# Tuning a minibinder against an acetyltransferase domain protein

The target is an acetyltransferase domain containing protein.

Target sequence: MEKVLTFRPVTVAEVFGAPDADTLISEYMAESGNPFLPQKPNVEYYRKAEESGAFHVIGAFSGERLVGFGSFVLTVIPHYSTVTASVESVFLLKEFRRGAAGFRLINAISQAAKDAGASGIYWGCRSGSRLETLFERVPRFTRMNTVFYEALA

Starting binder: NEEIEILIDDLAEELFKDYGIDADIFIYKGKLYVDASLAGSPGYTMLDNNVPYEPSDNDVLKDYPVYNEEDVEEIKELLEQVKKDILEKLGR

Computed backbone of the complex, before any changes:
């Protein structure tokens, strides 16, 4: 039996080039996408953001198989002259969400943001999600903001 | 500790395979956190980010003190109690 999930930095090319990439991305977009927007990721945008050092991806692996990922964007907050991370995605294929796997992915994302120079990290979740419950229960997370969506078309 | 991570994941797999229960189980700063529910309920794991979730009296949402996070034997005994608690509430 292989070890539990492992986590390491990956490139955008690795995610979209993985053997199961179509399934992984399709399931992520179906679960996480805004229902008012086309579910077509802009790979070139992600690649350019990665190349600039602003966008980072952490892969979750079962053996050699990419089964999940997390990503974040680094920004400078001018008012405080600090670098922070904003999480763009957190995802595991559903069959891999048992036990400690989800929390380990969250921790791997935080560590990667810290390694990239962030002094803080912003987490988002859908209102009423089980992820929101985790953020409320675990004391290192602080609820700070509410975000509203307005369609402009 | 990899050995402790394996114990946690083995329990979560057993709960799913033998009892149809999805469980998030993890340790953070002196506590073991449990969030368990019957499999197939909307929002049944922590990464069901976009699935609506309404807490239920039938969920197991409980944390347990951990005195030494590196003590494999303490964690084994704790996980036996966690399994009992989960099955008492969610088992058929």

Every structure and outcome here is a computed prediction, with nothing measured at the bench.

1. How do E5D, L47D and Y53W affect complex formation? In the starting binder, our parent sequence, E5 pairs with target R104, L47 nestles against target V90, L92, R97 and G102, and Y53 lies along target residues 128–130. Complex formation is predicted to be disfavoured. The binder shifts: D5 keeps its salt bridge, but D47 meets target S32 instead and W53 makes only glancing contact. Putting a charge in leucine's greasy site is a plausible culprit, though untested alone.

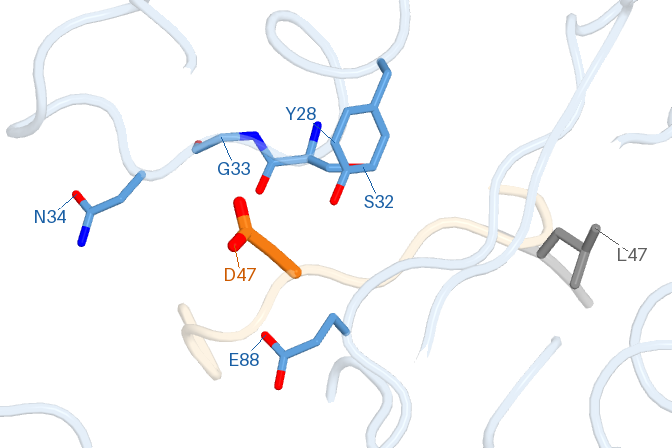
L47D near target Y28, S32 and E88, with the old side chain gray, the new one orange and target residues blue. In every panel, a dashed line is a polar contact in that particular model; some don't hold up in repeat predictions, and the text doesn't count them.

2. Should E5R, I25F and F26N enhance or reduce affinity? E5 pairs with target R104, I25 bonds backbone to backbone with target G99 and A100, and F26 rests on target A100, F103, L134 and V138. Affinity is expected to fall sharply. No reliable complex emerges. Charge repulsion and lost hydrophobic contact could both contribute.

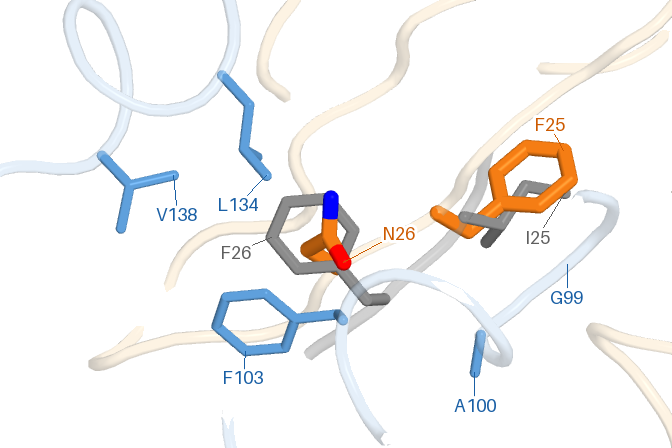
F26N and I25F with target G99, A100, F103, L134 and V138.

3. Are E13Q, V34E and P52S an upgrade? E13 forms a salt bridge with target R98, V34's backbone bonds to target R137, and P52 grazes target G128. No, they are a large predicted downgrade. The model cannot place the binder with confidence. Besides the loss of E13's charge, a glutamate at 34 may unsettle the binder's own strand.

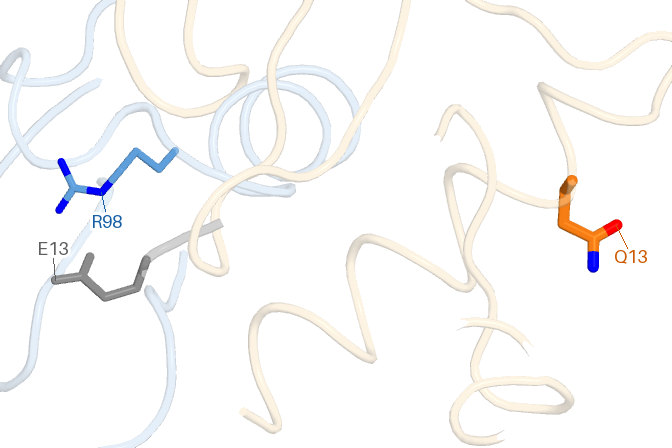
E13Q beside target R98.

4. Would you agree that D24E makes a better binder? D24 only brushes target R97, G99 and R130. The prediction disagrees: it binds worse. E24 is similarly loose, near target G99, F103 and L134, and binder D63 gains a salt bridge to target R137. These contacts don't explain the drop.

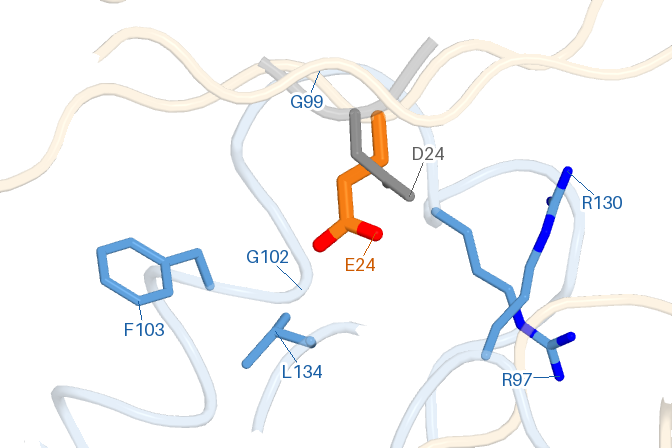
D24E among target R97, G99, F103, R130 and L134.

5. What does combining E5D with D24E do to complex formation? E5 pairs with target R104, while D24 sits loosely at the interface. The complex is predicted to be less favoured. D5 retains the salt bridge and also touches target V4, while E24 makes little contact. Since D24E loses ground alone, E5D need not be responsible.

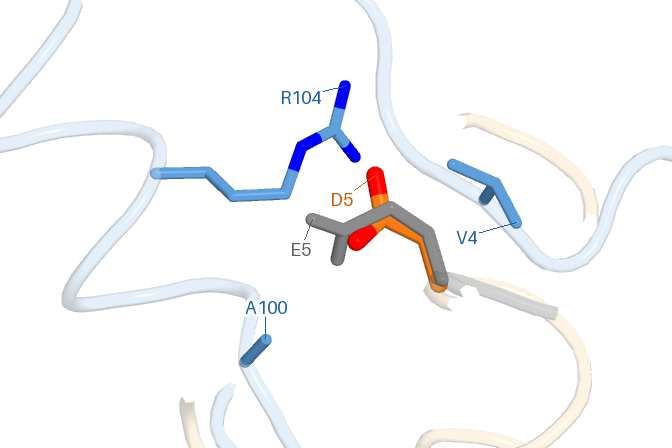
E5D with target V4, A100 and R104.

6. Do D24E, Y28D and T45S raise or lower affinity? D24 has only light contacts, Y28 lies against target F103 and residues 138–140, and T45 touches target R97. Affinity is expected to rise, and all three enter the parent sequence. D28 forms a salt bridge with target R140, E24 settles against R97, and S45 loosens. Binder D48 also gains backbone bonds to target R130 and L131. Given D24E's showing alone, the gain probably needs one or both of its companions, perhaps through D28's new charge pair.

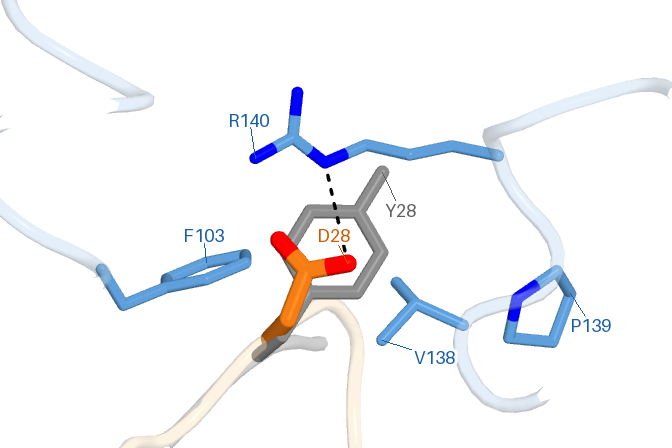
Y28D with target F103, V138, P139 and R140.

7. Is A23E a step up from this new parent? A23 shares a backbone hydrogen bond with target G99. No, it is predicted to be a big step down. The variant finds no dependable binding position. A backbone bond needs no particular side chain, so the larger, charged residue may instead disrupt the binder's own packing.

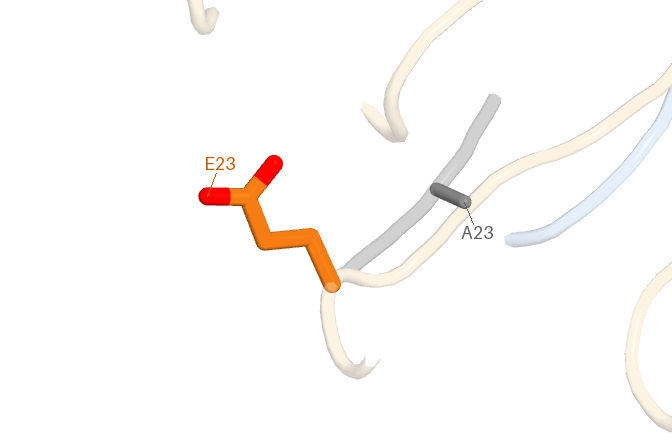
A23E, with no target residue close enough to draw.

8. Does the claim that V51I and K62L improve binding hold up? V51 touches target R126 and G128, and K62's backbone bonds to target R137. No, predicted binding is about equal, so the parent stays. I51 touches target R126 and S129, while L62 keeps the backbone bond. Both swaps seem to preserve what these positions provide.

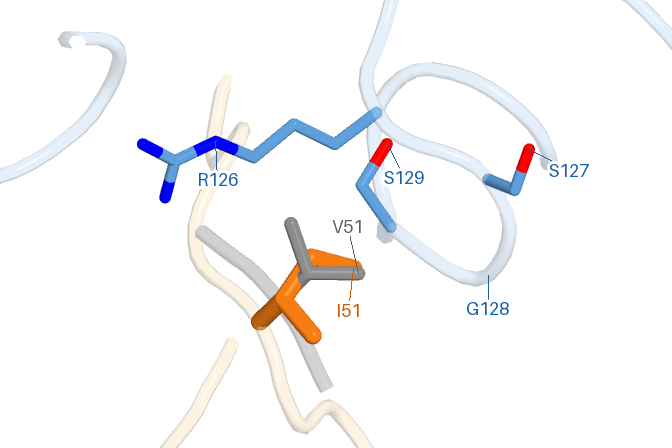
V51I alongside target R126, S127, G128 and S129.

9. How does the complex fare with Y33I, D35F and M46D? Y33 leans on target R137 and V138, D35 pairs with target R130, and M46 touches target L134. Its formation is predicted to be strongly disfavoured. No convincing arrangement remains. The set removes an aromatic ring and a salt bridge while placing charge at a hydrophobic spot, and any of these could matter.

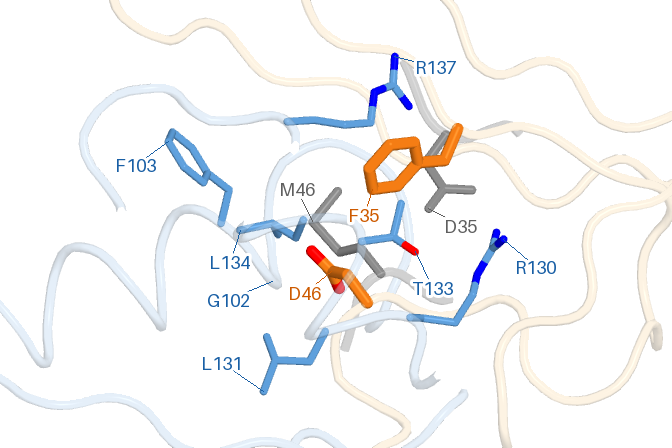
D35F and M46D near target F103, R130, L134 and R137.

10. Are M46I and E54K likely to strengthen or weaken binding? M46 touches target L134, while E54 has no consistent partner. They are expected to strengthen it, and both join the parent sequence. I46 reaches target G102 and F103 as well as L134, whereas K54 still lacks a partner. A snugger hydrophobic fit is the natural reading, although the charge reversal could contribute.

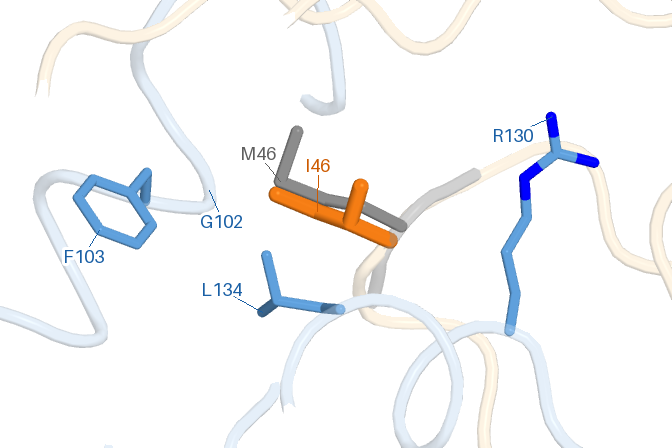
M46I with target G102, F103, R130 and L134.

11. Is D9I an improvement? D9 hydrogen bonds to the backbone of target A100. No, it is a major predicted setback. I9 touches target G99 but cannot make that bond, and binder I8 and A12 lose their contacts with target residues 98–100. A100 begins a helix, where exposed backbone NH groups welcome a carboxylate, so the aspartate probably anchors this region.

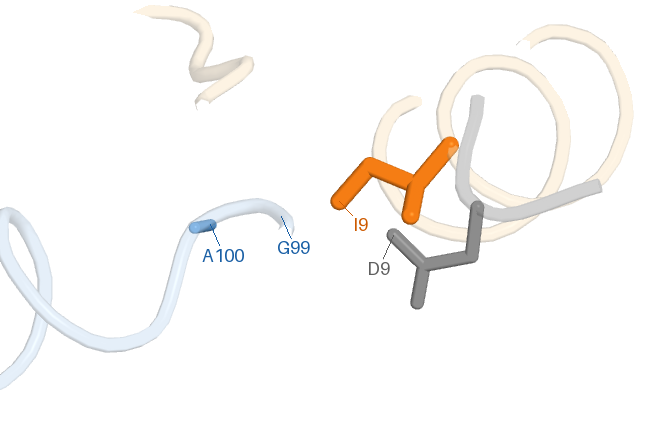
D9I beside target G99 and A100.

12. Would you back D35Q as the better binder? D35 lies against target R130 and forms a salt bridge with it. The model would not: predicted binding is worse. Q35 still touches R130 and adds a hydrogen bond to target R137, but the salt bridge is gone. Between two arginines, a neutral amide seems a poor substitute for a negative charge.

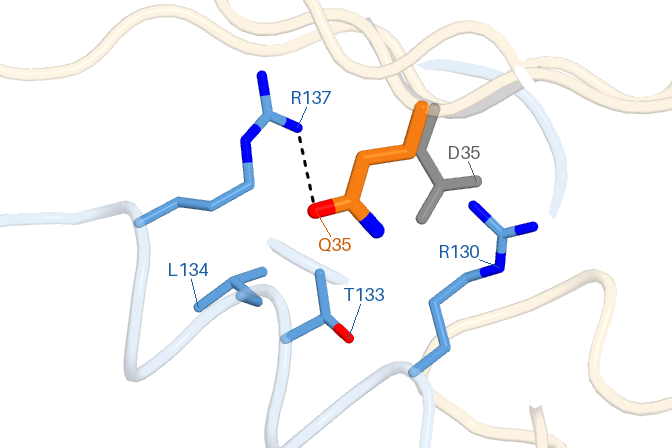
D35Q with target R130, T133, L134 and R137.

13. What does D9E mean for complex formation? The parent's D9 bonds to the backbone of target A100. Formation is predicted to be favoured, and D9E is carried forward. E9 keeps the bond and also touches target K3 and G99, while binder E13 gains a salt bridge to K3. The longer side chain apparently adds reach while keeping the carboxylate that isoleucine lacks.

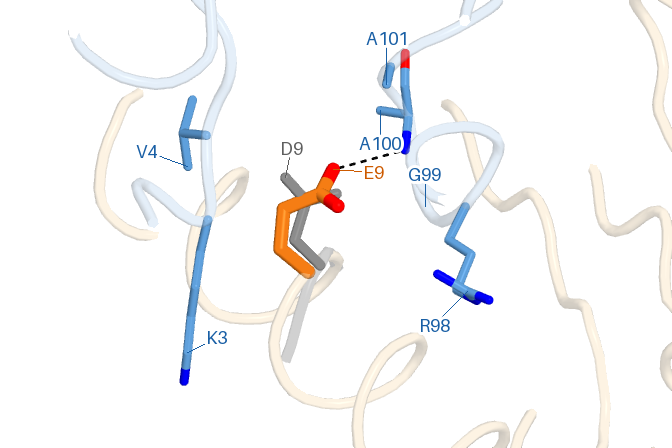
D9E with target K3, V4, G99 and A100.

14. Will F16E push affinity up or down? F16 rests against target R98. Neither is expected, and the parent stays. E16 forms a salt bridge with R98, while binder D22 loses its own bridge to that arginine. The new charge pair seems merely to replace existing interactions.

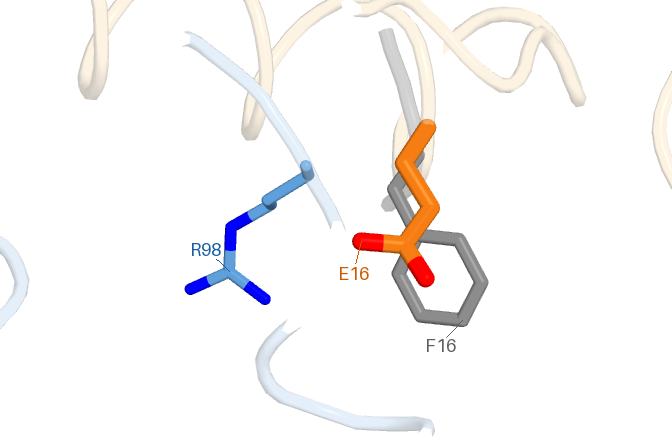
F16E beside target R98.

15. Is L61K an upgrade on the parent? L61 sits against target R137. No, it is a predicted downgrade. K61 keeps the contact but brings a positive charge next to the arginine, which is probably less comfortable than leucine's neutral surface.

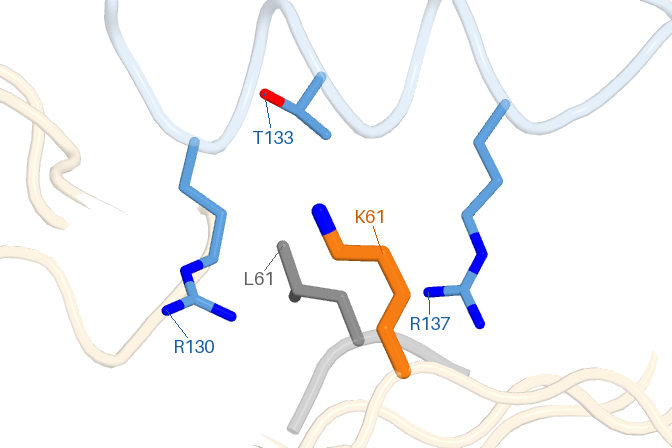
L61K with target R130, T133 and R137.

16. Is it fair to say that I8E, E24I and G43Y bind better? I8 touches target G99, E24 lies against target R97 and R98, and G43's backbone bonds to target R130. No, the variant is predicted to bind far worse. E8 pairs with target R104 and Y43 bonds to R130, but I24 merely skims G99, and contacts from binder E9, E13 and D28 are lost. Removing an acid beside two arginines may hurt, as may replacing a flexible loop glycine.

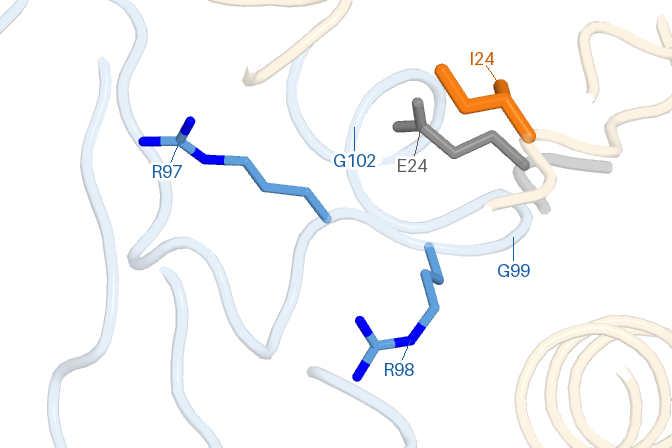
E24I near target R97, R98, G99 and G102.

The best design comes from trial 13. It carries D9E, D24E, Y28D, T45S, M46I and E54K, and is predicted to bind far better than the starting binder.

Final binder: NEEIEILIEDLAEELFKDYGIDAEIFIDKGKLYVDASLAGSPGYSILDNNVPYKPSDNDVLKDYPVYNEEDVEEIKELLEQVKKDILEKLGR

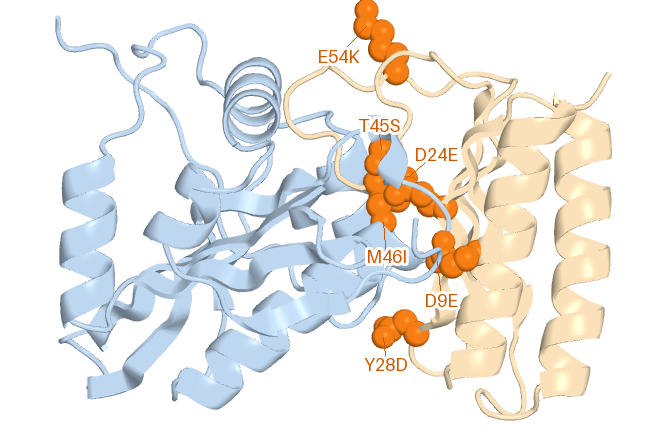
The final complex, with the target pale blue, the binder pale orange and the side chains that differ from the start as orange spheres.

So what does this target want? The predictions favor a hydrophobic centre surrounded by acids. Binder F26, I46 and L47 cover the target surface formed by V90, L92, F103, I106, L134 and V138, with Y33 and L61 lying against target R137. Around them, binder E5 pairs with target R104, D10 and E13 with K3, D22 with R98, D28 with R140, and D35 and D59 with R130. Single mutations give the clearest support for a carboxylate at binder position 9, preferably glutamate, a negative charge at 35, and a small residue at 23, where the backbone meets target G99. Binder positions 16, 51 and 62 look more forgiving.

The predictions argue against a hydrophobic residue at 9, a neutral amide at 35, glutamate at 23 and lysine at 61. They also discourage polar or charged residues at 26, 46 and 47, though that evidence comes only from combined mutations.